Side-chain swaps in a minibinder against a glutamyl-tRNA amidotransferase

A methionine on a helix, with lysines all around it, was the most distinctive residue of this site on glutamyl-tRNA amidotransferase from Bacilli. The binder was a 65-residue miniprotein, and each trial made one swap in the incumbent, the best design up to that point. Nothing here was measured; every structure and outcome is a prediction.

The target sequence, possibly a single domain of the protein: MLKTEVFEQLKKAMKEKDILAKGVLTLLKSALDLAEKEKGAALTAEEEIAIVNREVKQTNQALEGAQKAERADLIEKEEAKLVLLKSFLPKQLSEQEIAEKLVAAGVEKGMNMGAAMKIAKPLLSGQAEGAVISKVVKSIIA

The starting binder: QPEYSPEDVAELGMLALAGPPKEGRRQMRDLLKEVRPGSEQARIVRMYIAMLDEMVRLDEERRNQ

Predicted complex (target, then binder):
């Protein structure tokens, strides 16, 4: 369960005096607990993942601000938060990794979109969003 | 190996209280295994377990009414 792993890592962060991890994990635990109380029942795995993804989105927004301000210190901190938060998510492939898998599976320039998607969807199920798969397929077959 | 301070276990206890009582109780029972018996940390953790035990008992009592 995601809540169990979050609490285990929170204990580790406290023992190791990891202030950044402690802060991120405390907020994540609080968000999970609040959602469970509002629901009145244990969260599904999908609901837990959605909460982590919301935290990732907020952290990406902070990272974008740090990049615009050209603050290397803030960029480093927000990137470390993203690494920790993403560690709780099912593995999601990058566009480059998706492209590598698709080419290895026979997707190539000039292929029909429907035929390419018939190869792509089963191969990448659970490892990438459909919109991202379509984007990468289009880039290969064009 | 780093050890929890009394302040660390108190903070973990407060966080366990903020969530569902059965889950918090499990969390604190697990934490008790990681602290030295007879320590101040163990006393604090047991205090939170007792509070969580009572919360679980009250929730079960309401469900049976």
């Amino acid at each position: 369960m995601l809540k169990t792993e979050v609490f285990e890592q929170l204990k580790k962060a406290m023992k190791e005096k990891d202030i950044l991890a402690k802060g991120v994990l405390t907020l994540l635990k609080s968000a999970l607990d609040l959602a469970e109380k509002e629901k009145g029942a244990a969260l599904t795995a999908e609901e837990e993942i959605a909460i982590v993804n919301r935290e990732v989105k907020q952290t990406n927004q902070a990272l974008e601000g740090a990049q615009k301000a050209e603050r290397a210190d803030l960029i480093e901190k927000e990137e470390a938060k993203l690494v920790l938060l993403k560690s709780f998510l099912p593995k999601q492939l990058s566009e480059q990794e998706i492209a590598e898998k698709l080419v290895a599976a026979g997707v190539e320039k000039g292929m029909n979109m429907g035929a390419a998607m018939k190869i792509a969807k089963p191969l990448l199920s659970g490892q990438a969003e459909g919109a991202v798969i379509s984007k990468v397929v289009k880039s290969i077959i064009a | 190996q780093p050890e929890y301070s009394p302040e660390d276990v108190a903070e973990l206890g407060m966080l366990a209280l903020a969530g569902p009582p059965k889950e918090g109780r499990r969390q604190m029972r697990d934490l008790l295994k990681e602290v030295r018996p007879g320590s101040e940390q163990a006393r604090i953790v047991r205090m939170y377990i007792a509070m969580l035990d009572e919360m679980v008992r009250l929730d079960e009592e309401r469900r049976n009414q």

That methionine was Met14, and the binder's first helix met it with Asp8, Glu11 and Leu12. Further along the same helix, Leu15 lay against the target's Lys29. The second helix brought Gln27 to the target's Phe7 and Glu34 to its Lys11, while Pro2 and Tyr4, in the binder's N-terminal loop, rested on the target's Lys15.

The first trial, Q27K in the second helix, ranked far worse than the starting design. The glutamine had rested against the target's Phe7, whereas the lysine variant could not be placed on the target with confidence. A plausible reason is that the swap brought a positive charge to a surface already rich in lysines.

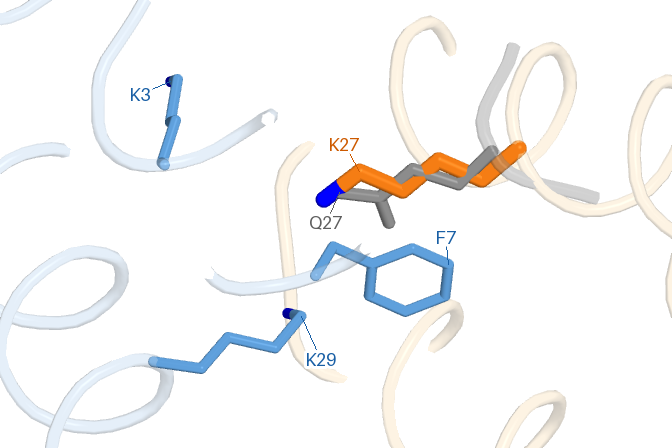
Q27K with the old side chain in gray, the new one in orange, and the target's Lys3, Phe7 and Lys29 in blue. The close-ups each come from a single predicted structure, whose polar contacts are dashed; a bond that most other predictions lack is treated as absent in the text.

L12D, in the first helix, was computed to be strongly unfavorable. Leu12 had nestled among the target's Phe7, Leu10, Lys11 and Met14, and with aspartate no reliable binding mode emerged. A short carboxylate is costly to strip of water, and this largely nonpolar patch probably offered little in return.

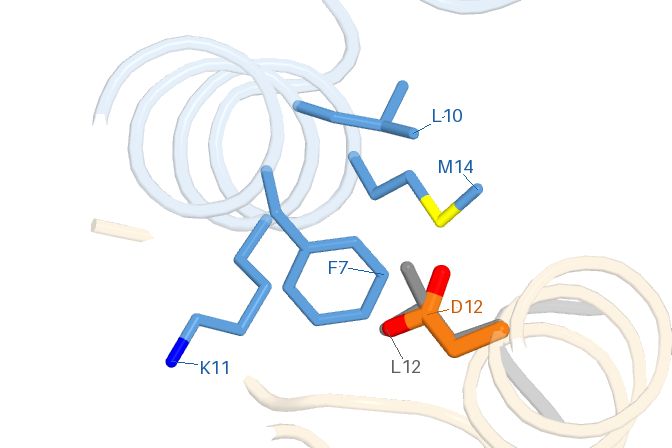
L12D laid onto the earlier pose, beside the target's Phe7, Leu10, Lys11 and Met14.

With E34W, in the second helix, the modelled interface deteriorated sharply. Glu34 had formed a salt bridge with the target's Lys11 while sitting near the like charge of its Glu8. Tryptophan left the binder's position uncertain, so any relief from repulsion was apparently outweighed by the missing ion pair or the added bulk.

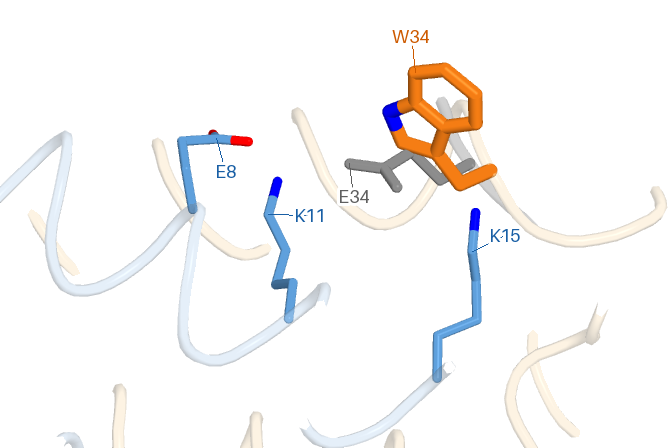
E34W with the target's Glu8, Lys11 and Lys15.

Next came D8F in the first helix, which ranked far worse. Aspartate had both leaned on the target's Met14 and paired with its Lys17. Phenylalanine can be a good partner for methionine, but it cannot replace a salt bridge, and the prediction gave no trustworthy arrangement of the two chains.

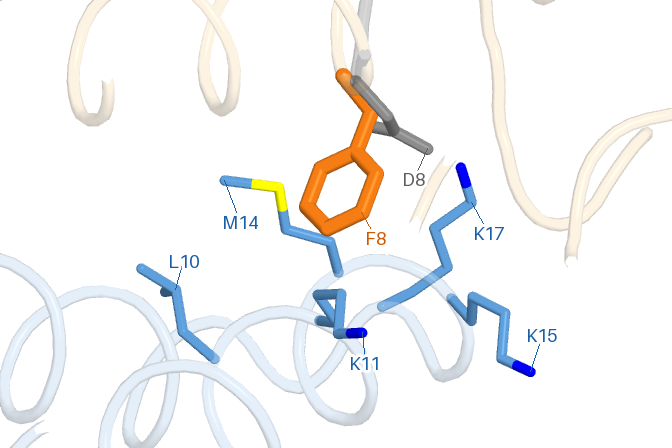
D8F superimposed on the earlier pose, with target residues including Met14, Lys15 and Lys17.

A16W, also in the first helix, left the ranking about level. Alanine had only grazed the target's Lys29; tryptophan lay against both Lys29 and Phe7, and the binder's Leu15 reached the target's Thr26. Against that, Leu15 lost its backbone hydrogen bond to Lys29, and the binder's Leu12 and Pro20 came away from the target's Lys11 and Glu36, respectively. Gains and losses seem to have cancelled, and the starting design remained the incumbent.

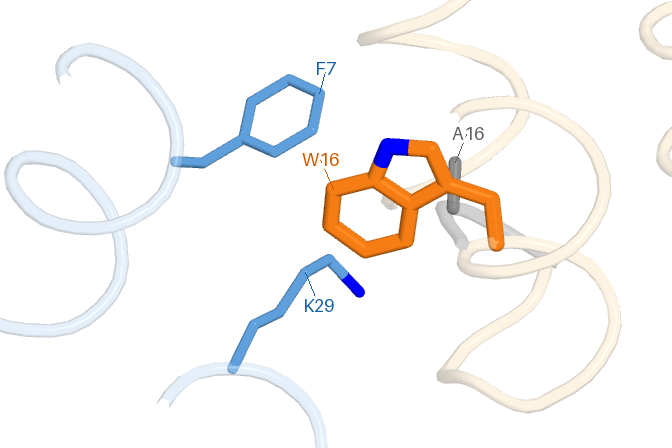
A16W with the target's Phe7 and Lys29.

The charge reversal E11K, in the first helix, was computed to be highly unfavorable. Glu11 had touched the target's Met14 and made a salt bridge with its Lys22, but the variant had no dependable placement. Repulsion between the new lysine and Lys22 is the natural inference.

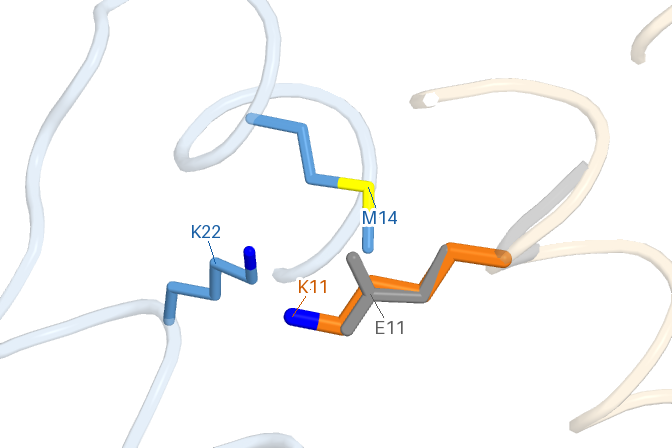
E11K laid onto the earlier pose, near the target's Met14 and Lys22.

E23H, near the beginning of the second helix, ranked worse. The glutamate had only brushed the target's Lys3, yet with histidine the model no longer settled on a convincing complex. So light a contact says little about the cause, although a negative charge may have been useful near that lysine even without a close ion pair.

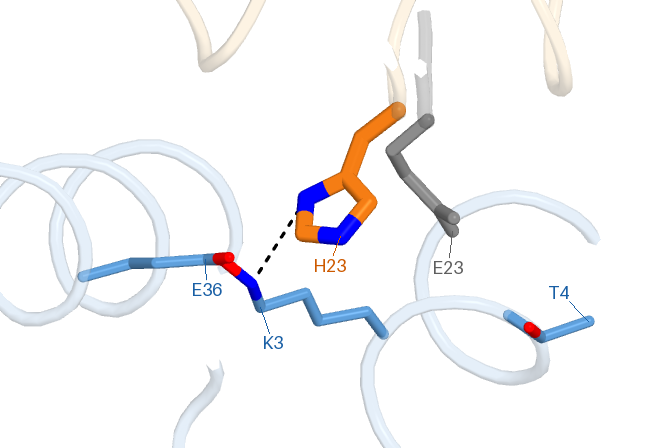
E23H with the target's Lys3, Thr4 and Glu36.

Back in the first helix, E11L ranked better and became the incumbent. Leucine gave up the salt bridge with the target's Lys22, kept the contact with its Met14 and added one with its Thr26. The binder's Asp8 switched from the target's Lys17 to the vacated Lys22, while binder Tyr4 reached Met14 and binder Leu15 reached Thr26. Leu15's backbone hydrogen bond to the target's Lys29 disappeared, as did the contact between binder Leu12 and target Lys11. The trade probably paid because nonpolar packing grew while Lys22 still had an acidic partner.

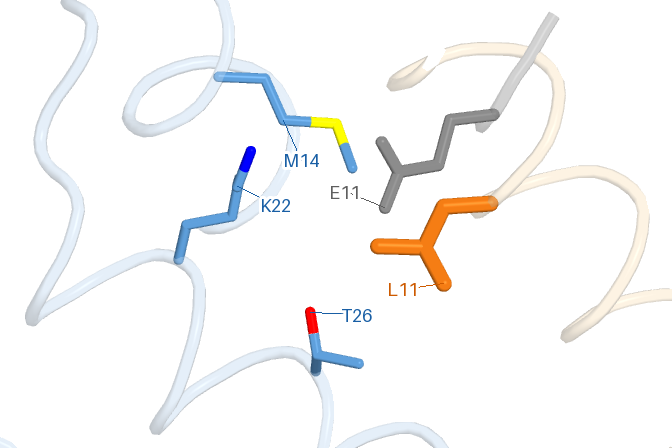
E11L with the target's Met14, Lys22 and Thr26.

With D30E, in the second helix, the modelled interface improved greatly, and the swap was carried forward alongside E11L. Asp30 had held no consistent contact in the incumbent, and the longer glutamate came near the target's Glu8, a like charge. These contacts do not explain the gain. Glutamate's greater preference for helices may have helped, but that is conjecture.

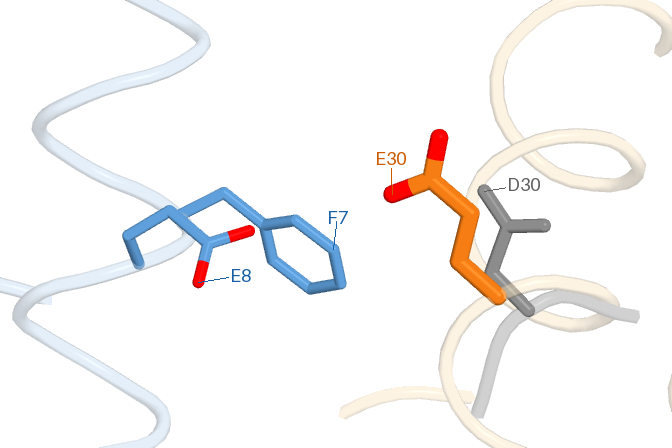
D30E with the target's Phe7 and Glu8.

L11E, which put the original glutamate back into the first helix, was computed to be unfavorable. The side chain still touched the target's Met14 and regained its salt bridge with Lys22, but it no longer lay against Thr26 as the leucine had. Nearby, binder Leu12 parted from target Phe7, and binder Leu15 from target Lys29. Leucine had now come out ahead of glutamate with either aspartate or glutamate at binder position 30, which suggests that nonpolar packing was worth more here than the ion pair.

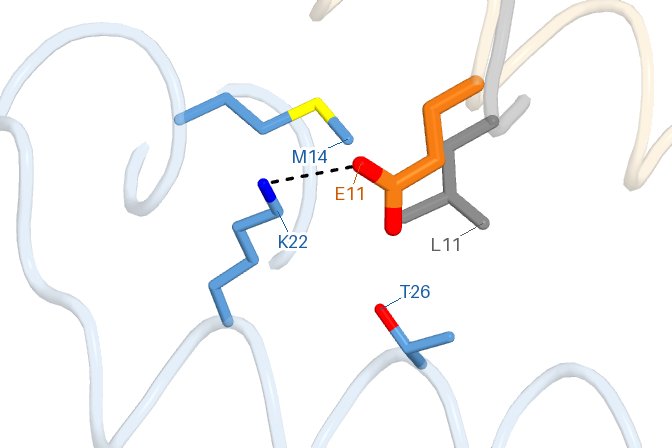
L11E with the target's Met14, Lys22 and Thr26.

At the same position, L11H ranked worse than the incumbent. Histidine stayed against the target's Met14 and replaced leucine's packing on Thr26 with a hydrogen bond, while the binder's Tyr4 drew away from Met14. A hydrogen bond at an interface often just replaces bonds that both partners had with water, so it may not have made up for the lost packing. Leucine stayed.

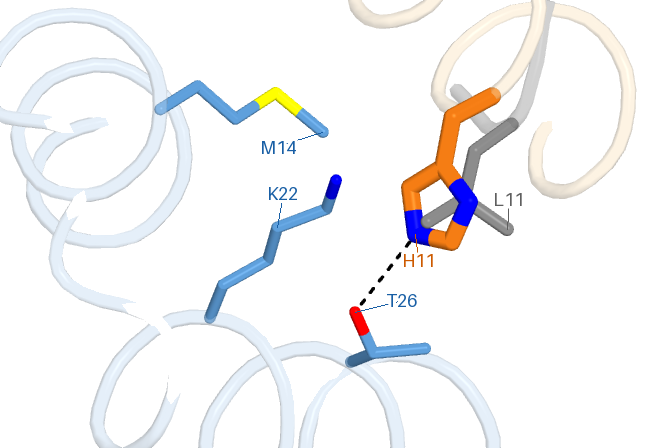
L11H beside the target's Met14, Lys22 and Thr26.

A18G, toward the end of the first helix, was computed to be favorable and joined E11L and D30E in the incumbent. Alanine had been only just within reach of the target's Lys37, and glycine made equally faint contact with the target's Asp33, Leu34 and Lys37. Removing the methyl group may have let the backbone sit closer to the target, or eased the turn into the following loop. Contacts this slight cannot establish either explanation.

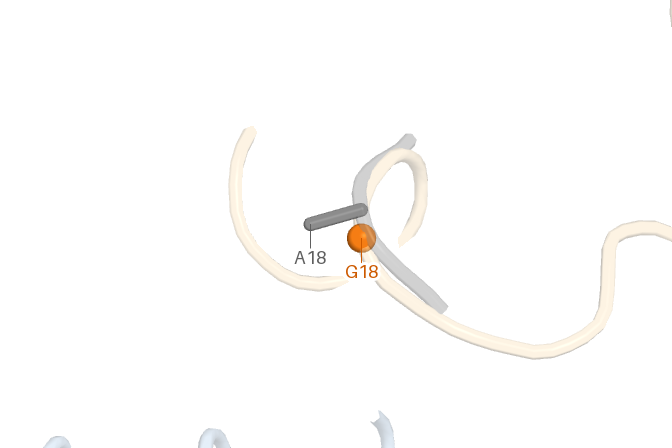
A18G, with no target residue close enough to be drawn.

The modelled interface deteriorated greatly with D8L, in the first helix. In the incumbent, Asp8 lay on the target's Met14 and formed a salt bridge with its Lys22; with leucine, the binder could not be docked with any assurance. Exchanging an acid for leucine had helped one turn along, at position 11, but there Asp8 had been available to take over Lys22. This swap presumably left that lysine without a partner.

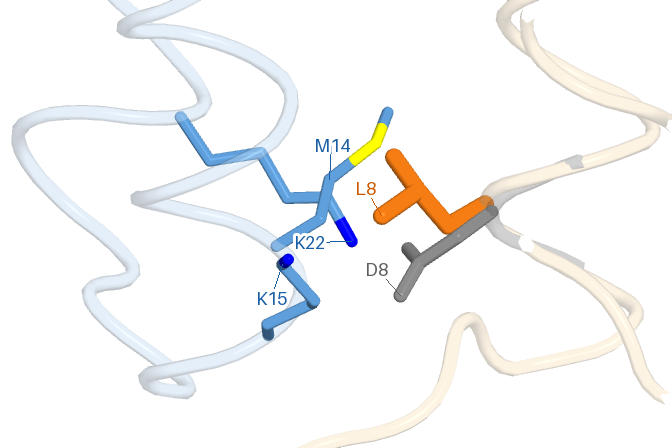
D8L laid onto the earlier pose, with the target's Met14, Lys15 and Lys22.

In the N-terminal loop, Y4W ranked worse. Tyrosine had stretched across the target's Lys11, Met14 and Lys15, and tryptophan touched the very same residues, so the contacts leave the result unexplained. Aromatic rings generally sit well on methionine and on the hydrocarbon stems of lysines, and the smaller ring may simply have fitted this surface more comfortably.

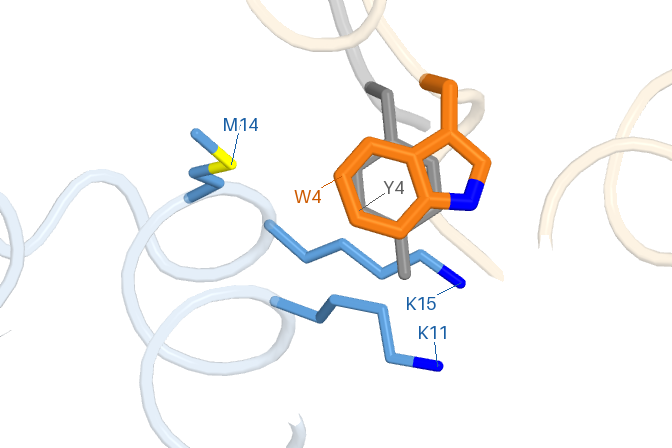
Y4W with the target's Lys11, Met14 and Lys15.

L15Y, in the first helix, was computed to be strongly unfavorable. Leucine had been seated against the target's Thr26, Lys29 and Ser30. Tyrosine kept Lys29 but otherwise lay against the target's Lys3, Val6 and Phe7, with a hydrogen bond to the backbone of Lys3, and the binder as a whole moved. In the new position, binder Glu3 touched target Lys15 and made a backbone hydrogen bond with target Lys17, and binder Leu12 regained target Lys11. However, binder Leu11 left target Thr26, and binder Pro20 left target Glu36 and Lys37. The ring was probably too large for leucine's place, and its new contacts apparently did not repay the displacement.

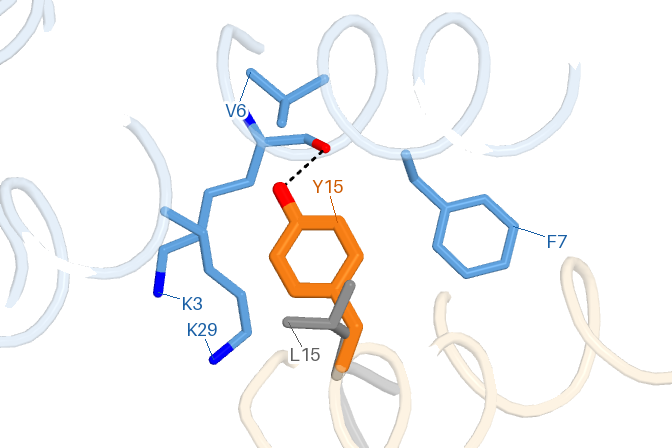
L15Y, with the old binder laid onto the new pose, beside the target's Lys3, Val6, Phe7 and Lys29.

D8V, in the first helix, ranked far worse. Where aspartate had engaged the target's Met14 and Lys22, the valine variant yielded no credible bound arrangement. Valine branches close to the backbone and is a modest helix former, but phenylalanine and leucine had also fared badly here, so the missing charge is the likelier common cause.

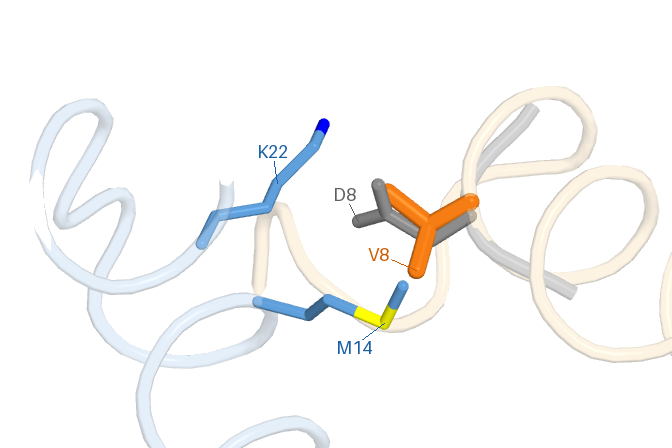
D8V superimposed on the earlier pose, near the target's Met14 and Lys22.

With L15G, the modelled interface deteriorated. Removing this first-helix side chain gave up the packing against the target's Thr26, Lys29 and Ser30, leaving only a glancing contact with its Asp33. Unlike the swap to glycine at position 18, this one took away a well-engaged side chain, and it may also have loosened the helix. Together with the tyrosine result, it suggests that the spot suited a side chain of about leucine's size.

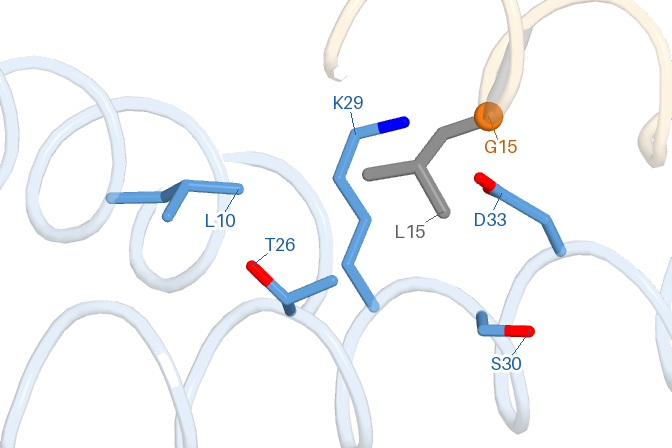
L15G with target residues including Thr26, Lys29, Ser30 and Asp33.

D8S, in the same helix, was computed to be highly unfavorable. Serine preserved aspartate's contact with the target's Met14 but made no salt bridge with Lys22, and the binder's Leu11 slipped off the target's Thr26. Being small and polar was evidently not enough, which again pointed to the negative charge as the thing that mattered at position 8.

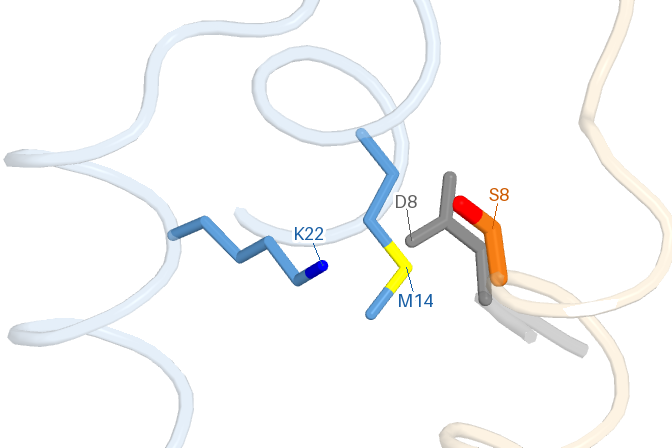
D8S with the target's Met14 and Lys22.

The best design overall carried E11L, D30E and A18G. It ranked far better than the starting binder, and its interface was predicted with confidence.

Its sequence: QPEYSPEDVALLGMLALGGPPKEGRRQMRELLKEVRPGSEQARIVRMYIAMLDEMVRLDEERRNQ

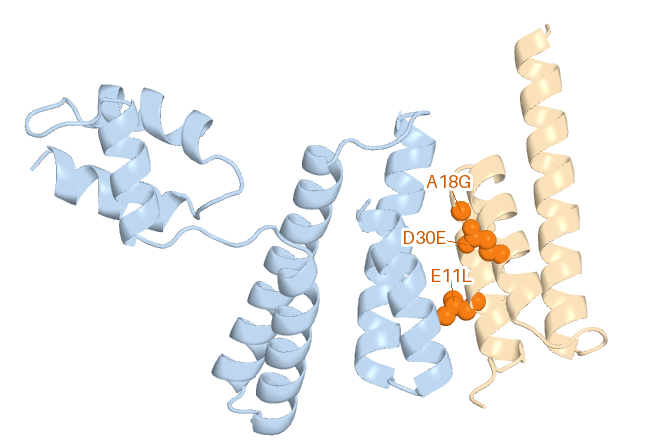
The whole final complex, with the target in pale blue, the binder in pale orange, and the swaps E11L, A18G and D30E as orange spheres.

The predictions favor a binder that covers the target's Met14 and its neighbors with medium-sized nonpolar side chains. In the first helix, that means leucine at position 11 for the target's Met14 and Thr26, at position 12 for its Leu10 and Met14, and at position 15 for its Thr26, Lys29 and Ser30. The loops extend this surface, with binder Tyr4 across target Lys11, Met14 and Lys15, and binder Pro20, which was never varied, against target Asp33, Glu36 and Lys37.

Around that core, the models prefer acids facing the target's lysines. Binder Asp8 pairs with Lys22, and every replacement tried for it ranked far worse. Binder Glu34 pairs with Lys11 and Lys15, and binder Glu23 with Lys3, while the neutral Gln27 lies on the target's Phe7 and hydrogen-bonds to its Lys29. Glutamate at binder position 30 and glycine at 18 are also favored, for reasons the contacts leave open.

On the same predicted evidence, the things to avoid in the binder are lysine at 11 or 27, aspartate at 12, glutamate or histidine in place of Leu11, and loss of the acid at 8, 23 or 34. Position 15 tolerated neither tyrosine nor glycine, and extra bulk brought no benefit elsewhere, with tryptophan ranking worse at 4, far worse at 34 and only level at 16.